Q: The target is a nitroreductase domain-containing protein from Porphyromonas.

Target sequence: MSKDIYTLIRERKSHRKYDPEFEIPDEVLGRIVEAGRLSPSACNGQPWHFVVVKDRELRKSVSDALRTPLAPGMNKFTTDCSAFIVVVQERTNIAAGIGAVIKSTDYSSFDIGIAVGFLTLAAEHEGLGSCIIGWLDKGKLRRLLNVPKGKDIPLVVALGKSNDKLSQRKRKPEQEVISWDTYKKK

Starting minibinder sequence: GDESADVLVRELRERVDEVKDWFPDDPEFREDLEDAFQSFVKAVKGMTVAEVFADPELRREYENIRGGVY

In silico complex, binder last:
């Protein structure tokens, strides 16, 4: 039976050890990416495009793009991942026909963060591990996946069958990050 | 901007040490992260901050080390 949402939140972590032989069924990948597609966004702008990479050869190339010449050891665990969801940041036409868009807050970055959060919880729900990756070569990914030069790739989500036994990341004490009614920090 | 890139190196030293604390039981990851940082230090030696940020590859590496690990 399904775990409750709070159990999933407690269990979800950045998984960095994977079974290189595991293949994720298309149906499972579809449910995971659907969770991201259904996430909320400012003005329902949905400023994302998810490129789901499962092809065995293409995902090797994507993994290589998650490393850089000065840091060839970073993200090498992704060689063993079964799929990647490459998040492309789309531009949206906000306030079409009303007026000028005021450049003040980039809500699409918030929206993508929410979507990626949903993706990682859905992966955990399916019995998979995931890892959000910001350490990447955007230009190489754009070329590899035919993403237009004007579009950003802020994050990639790596997916697979985790055999990562490391403990979850420590959290700051509640009183450092949670206040009731007014801002209070110890 | 003609400040020495040493200010960036000092900032990233603190960040790398902080990130390593997330991985107390993973000596391989800790070594890989340190190697990435030391490669950046070597690459920016003798440069100014302005020169580092004008180089897309070095700017990318600075940003990756600063906040690219989740």
């Amino acid at each position: 039976m399904s775990k409750d949402i709070y159990t999933l939140i407690r269990e979800r972590k950045s998984h960095r050890k994977y079974d290189p032989e595991f293949e994720i069924p298309d149906e499972v990948l579809g449910r995971i990416v659907e969770a991201g597609r259904l996430s909320p966004s400012a003005c329902n702008g949905q400023p994302w495009h998810f490129v789901v990479v499962k092809d065995r050869e293409l995902r090797k190339s994507v993994s290589d793009a998650l490393r850089t010449p000065l840091a060839p050891g970073m993200n090498k665990f992704t060689t063993d991942c079964s799929a990647f969801i490459v998040v492309v940041q789309e531009r949206t036409n906000i306030a079409a026909g009303i007026g000028a868009v005021i450049k003040s807050t980039d809500y699409s970055s918030f929206d993508i963060g929410i979507a990626v959060g949903f993706l990682t919880l859905a992966a955990e729900h399916e019995g998979l591990g995931s890892c959000i990756i910001g350490w990447l070569d955007k230009g190489k990914l754009r070329r590899l996946l035919n993403v237009p030069k004007g579009k950003d790739i802020p994050l990639v989500v790596a997916l697979g069958k985790s055999n990562d036994k490391l403990s979850q990341r420590k959290r700051k004490p509640e009183q450092e990050v949670i206040s009731w009614d007014t801002y209070k920090k110890k | 901007g003609d400040e020495s890139a040493d200010v960036l190196v000092r900032e990233l030293r603190e960040r790398v040490d902080e990130v390593k604390d997330w991985f107390p039981d993973d000596p391989e990851f800790r070594e890989d992260l340190e190697d990435a940082f030391q490669s950046f230090v070597k690459a920016v030696k003798g440069m100014t901050v302005a020169e580092v940020f004008a180089d897309p590859e070095l700017r990318r590496e600075y940003e990756n080390i600063r906040g690219g690990v989740y």

A: All structures and binding effects described here are predictions rather than measurements.

Q: Does predicted binding rise after D21E in the binder?

A: No, it stays flat. Neither aspartate nor the longer glutamate makes steady contact with the target from this spot in helix 1.

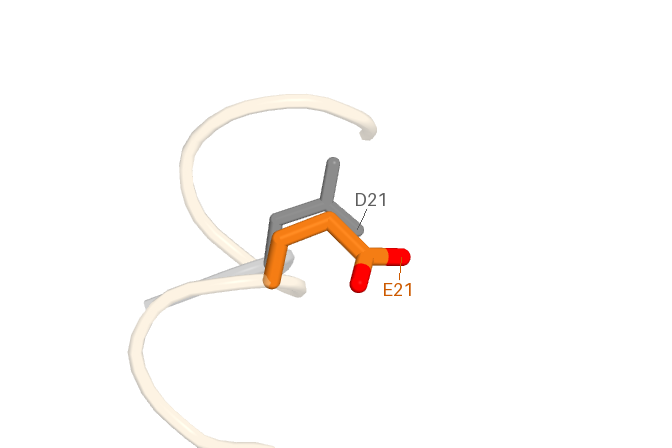
D21E, with no target residue near enough to draw; close-ups show old side chains in gray, new ones in orange and target residues in blue. Throughout, dashed lines are the polar contacts of just the one model drawn; the text counts only contacts that most of the models share.

Q: Is I65V/V69A an improvement?

A: No, predicted binding is neither better nor worse. In helix 4, the smaller V65 still rests against target W135, while A69 in the following loop lets go of it. Elsewhere, binder D21 and W22 pick up target K170, and binder E28 loses its salt bridge to target K76.

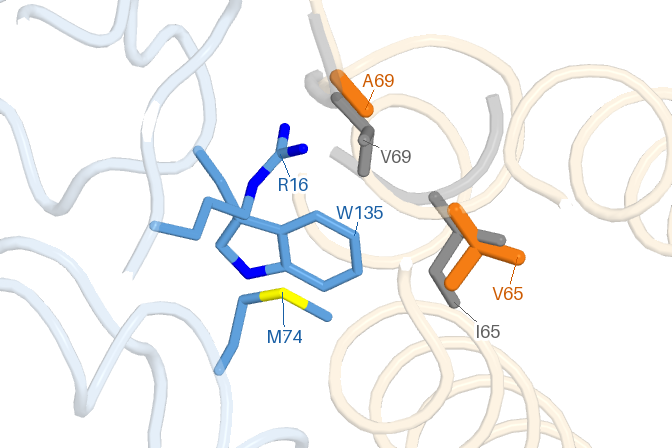
I65V/V69A with target R16, M74 and W135.

Q: Is F23Q deleterious?

A: No, it is predicted to be neutral. The loop phenylalanine lies against target R16, which glutamine only grazes. Binder F29 now meets R16 and binder D21 forms a salt bridge with target K170, perhaps compensating.

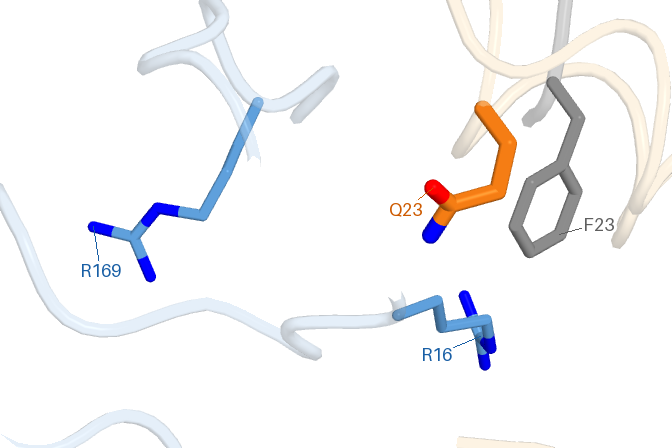
F23Q with target R16 and R169.

Q: Would Y70W bind any differently from the parent?

A: Essentially no differently, as modelled. At the binder's tip, tryptophan keeps tyrosine's packing against target I132 and L155 and its backbone hydrogen bond to target R16, adding one to S14. Either aromatic ring seems to suit this hydrophobic patch.

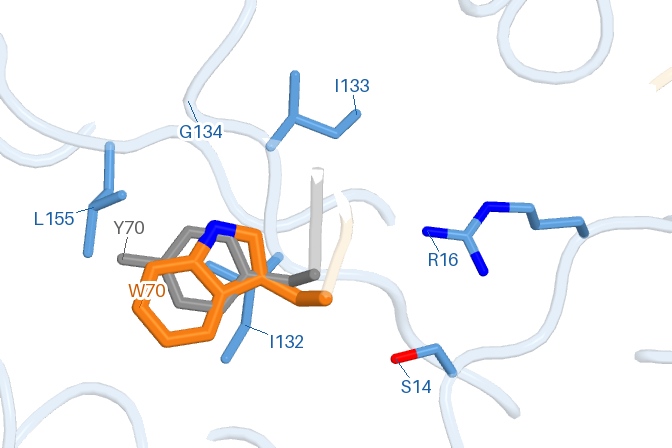
Y70W with target S14, R16, I132 and L155.

Q: Is F29L/E63R predicted to be the better binder?

A: Yes, and it becomes the parent. In helix 2, leucine touches target M74 as phenylalanine did. In helix 4, E63 had no steady contact, while R63 approaches target K138, a like charge that should repel it. Binder D21 and W22 reach target K170, but they also do so in the neutral I65V/V69A. The contacts do not explain the gain, and neither edit can be credited alone.

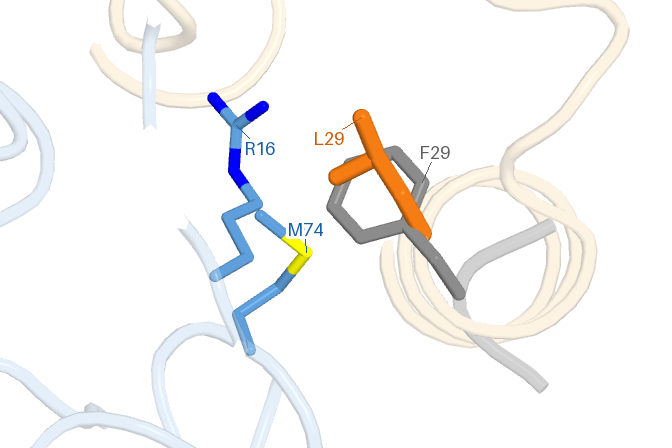
F29L with target R16 and M74.

Q: Rate D32L: helps, hurts, or neutral?

A: Neutral in the prediction. Leucine in helix 2 sits against target G73 and M74 just as aspartate does, so the negative charge appears dispensable.

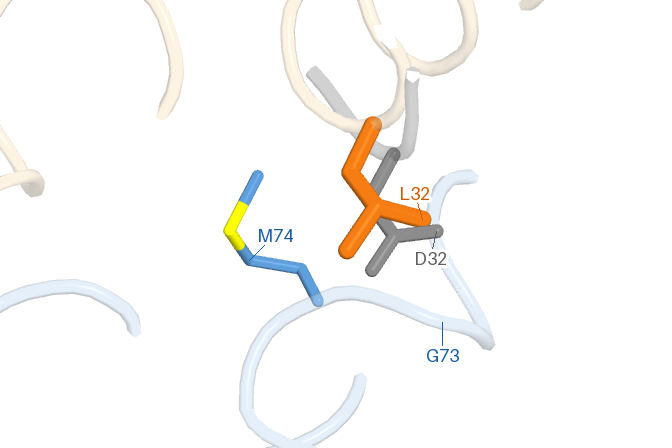
D32L with target G73 and M74.

Q: Does predicted binding rise after D25L/G68W?

A: No, it falls sharply, and the binder can no longer be placed reliably. In the parent's loops, D25 only brushes target Q168, whereas G68 forms a backbone-to-backbone hydrogen bond with target W135. Such a close approach may leave no room for tryptophan, though D25L could also contribute.

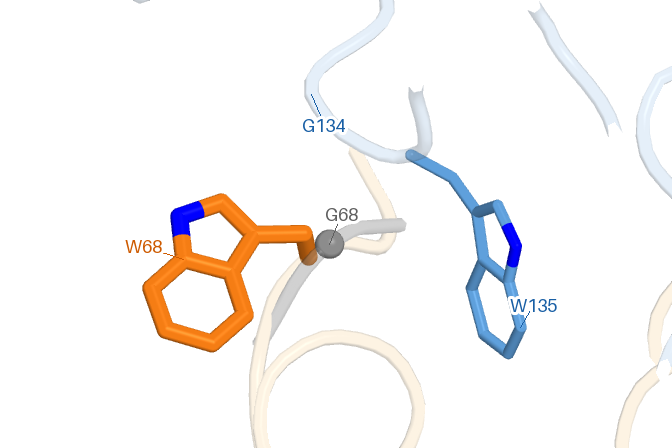
G68W with target G134 and W135.

Q: Does S39P/N64D improve on the parent?

A: No, it is a predicted regression. Binder S39 packs against target L70 and hydrogen-bonds to its backbone; proline cannot donate that bond, hardly reaches L70 and may distort helix 2. In helix 4, D64 keeps asparagine's contact with target W135 but puts a charge beside the ring. Either edit could be responsible.

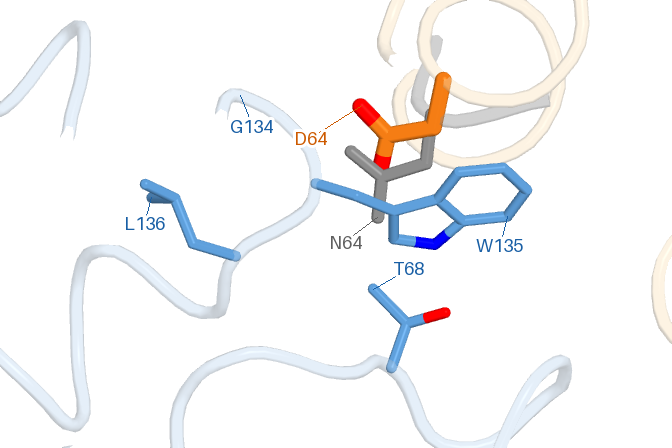
N64D with target T68, G134, W135 and L136.

Q: Is I65H deleterious?

A: No, it is predicted to be advantageous, and this mutant is the new parent. Both side chains lie against target W135, while binder L29 and D32 lose touch with target M74. Histidine's flat, polar ring may suit the tryptophan better than a branched aliphatic group, although no new contact demonstrates this.

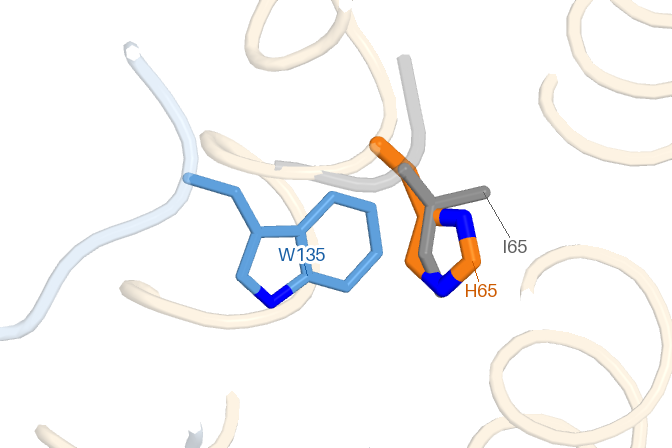
I65H with target W135.

Q: Would S39R/R60M bind any differently?

A: Yes, more strongly by prediction, so both edits are carried forward. The longer R39 extends serine's contact with target L70 to P72. In helix 4, M60 retains arginine's packing against target T68 and D137 but gives up the salt bridge to D137. Binder E61 also gains a hydrogen bond to the backbone of target L70. A closer fit along this target loop may outweigh the lost charge pair, but the edits' shares are unknown.

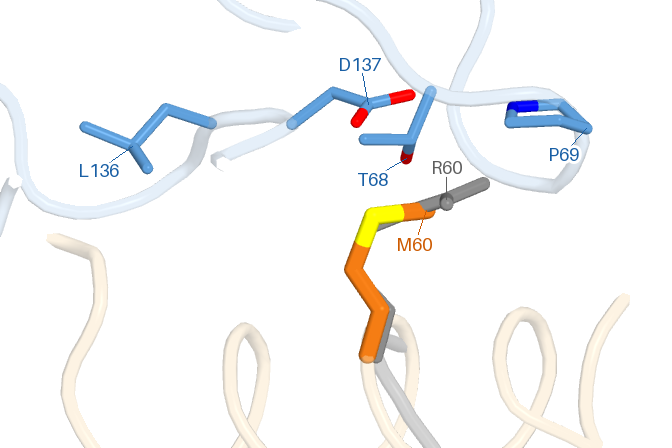
R60M with target T68, P69, L136 and D137.

Q: Is Y70I predicted to be the better binder?

A: No, far worse, with no dependable bound arrangement. The parent's Y70 covers target I132 and L155 while its backbone hydrogen-bonds to target S14 and R16. Since tryptophan was tolerated earlier, hydrophobicity alone seems insufficient: the position probably needs an aromatic ring's reach and breadth.

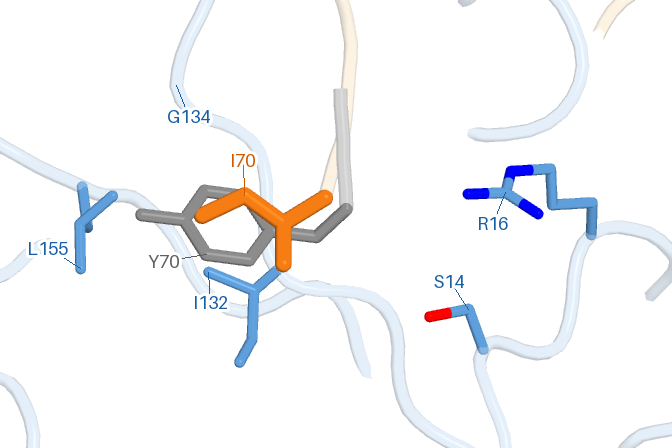
Y70I with target S14, R16, I132 and L155.

Q: Does L33E/R63L help, hurt, or make no difference?

A: It hurts badly in the prediction, leaving the binder's placement uncertain. In helix 2, glutamate replaces a leucine that sits against hydrophobic target M74, probably a poor place for a charge. In this parent, R63 packs against target K138 and hydrogen-bonds to the backbone of target L136, which a leucine side chain cannot do. Either change could explain the drop.

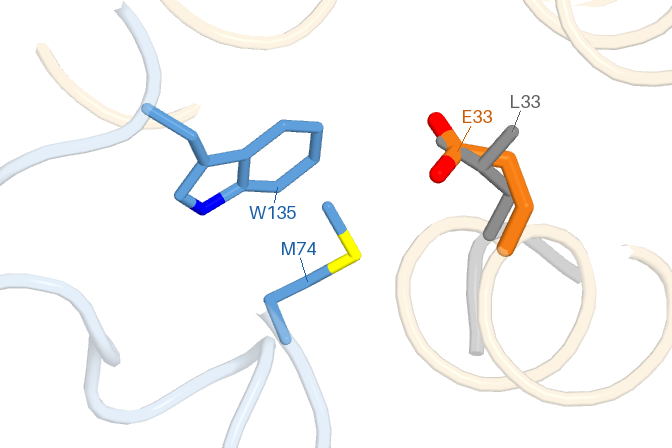
L33E, laid onto the parent's pose, with target M74 and W135.

Q: Does predicted binding rise after D21E/F23Q?

A: No, it stays level. Binder position 21 goes from a backbone hydrogen bond with target K170 to a glancing contact. Binder F23 only skims target R16, and glutamine does likewise with R16 and R169, so there seems little to lose.

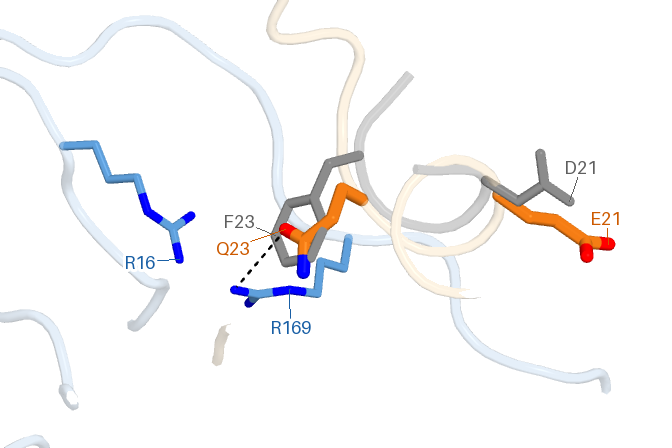
D21E/F23Q with target R16 and R169.

Q: Is D21E alone an improvement on the current parent?

A: No, predicted binding is about the same. This time the hydrogen bond to target K170 survives. It uses the binder's backbone, so side-chain length plausibly matters little.

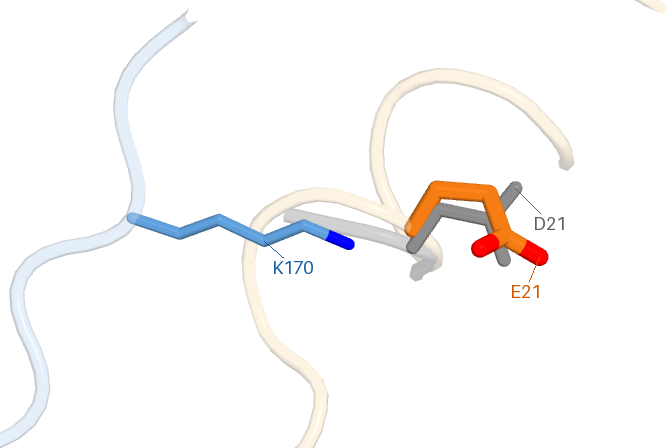
D21E with target K170.

Q: Is E61L deleterious?

A: Yes, severely so in the prediction. From helix 4, glutamate hydrogen-bonds to target T68 and the backbone of L70. Leucine still packs against L70 and adds target W135, but makes neither bond, and binder R39 slips off L70. Extra hydrophobic contact apparently cannot replace this polar anchor.

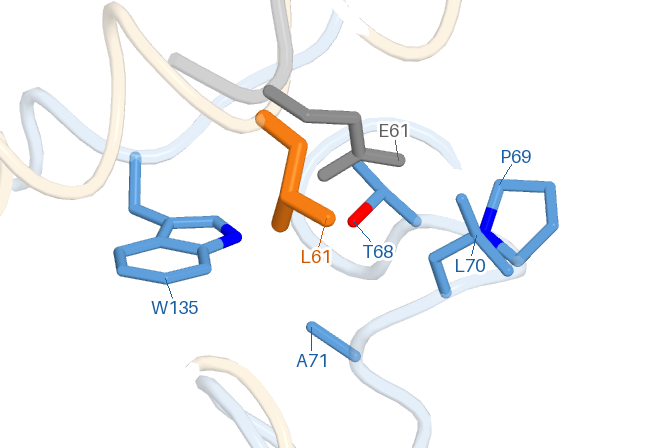
E61L with target T68, P69, L70, A71 and W135.

Q: Would G68T/V69Y bind any differently?

A: Yes, much more weakly, as modelled. Threonine loses glycine's backbone hydrogen bonds with target G134 and W135. Binder V69 had only fleeting contacts, but Y69 takes over target I132 and L155, which binder Y70 vacates. The tail seems to shift out of register. Both mutants that replace G68 fare badly, though neither isolates it.

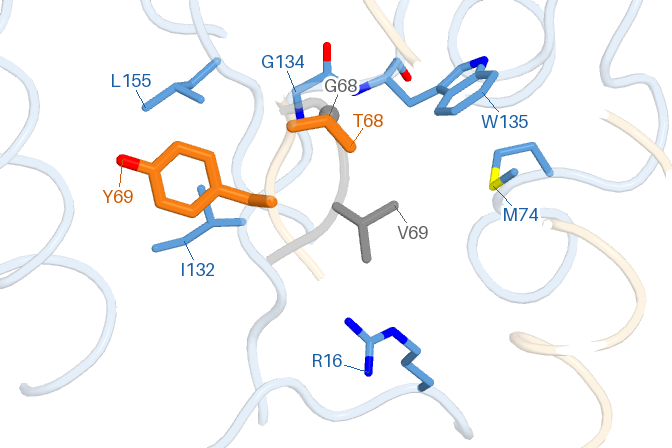
G68T/V69Y with target I132, G134, W135 and L155.

Q: Is R39S/H65L predicted to be the better binder?

A: No, much worse. Serine keeps target L70 but loses P72, and leucine contacts target W135 without histidine's ring. Binder L33 also swaps target M74 for W135. The result fits a preference for R39 and H65, without showing which matters more.

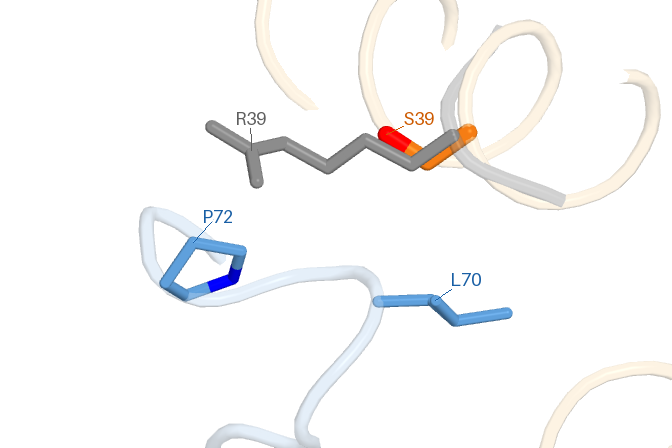
R39S with target L70 and P72.

Q: Which design is best overall?

A: The one carrying F29L/S39R/R60M/E63R/I65H, which is predicted to bind far better than the start, with a confidently modelled interface.

Final sequence: GDESADVLVRELRERVDEVKDWFPDDPELREDLEDAFQRFVKAVKGMTVAEVFADPELRMEYRNHRGGVY

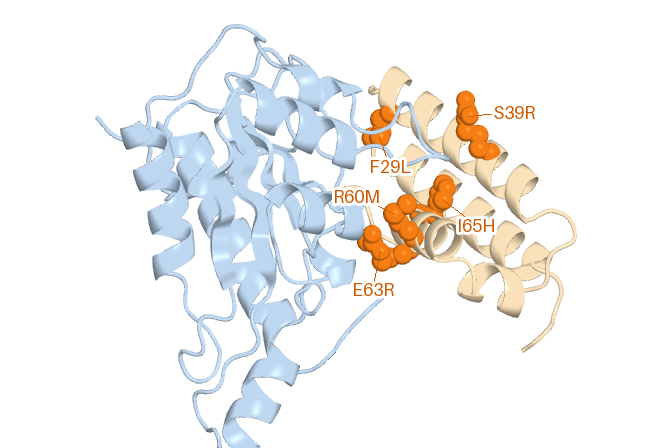
The final complex, with the target in pale blue, the binder in pale orange and side chains that differ from the start as orange spheres.

Q: What does this target want from a binder?

A: The predictions favor an interface built around target W135, the T68–M74 loop and the I132/L155 patch. Single edits give the clearest guidance: an aromatic residue at binder position 70 for that patch, a hydrogen-bonding glutamate at 61 for target T68 and L70, and histidine over isoleucine at 65 beside W135.

Paired edits suggest keeping binder G68 for backbone pairing with target G134 and W135, and a hydrophobic residue at 33 against target M74. They also favor long side chains on the binder's helices: R39 over target L70 and P72, M60 against T68 and D137, and R63 reaching the L136 backbone.

Binder positions 21, 23 and 32 tolerate the edits tried. The predictions argue against isoleucine at 70 and leucine at 61 and, less certainly, against bulk at 68, charge at 33 and proline at 39.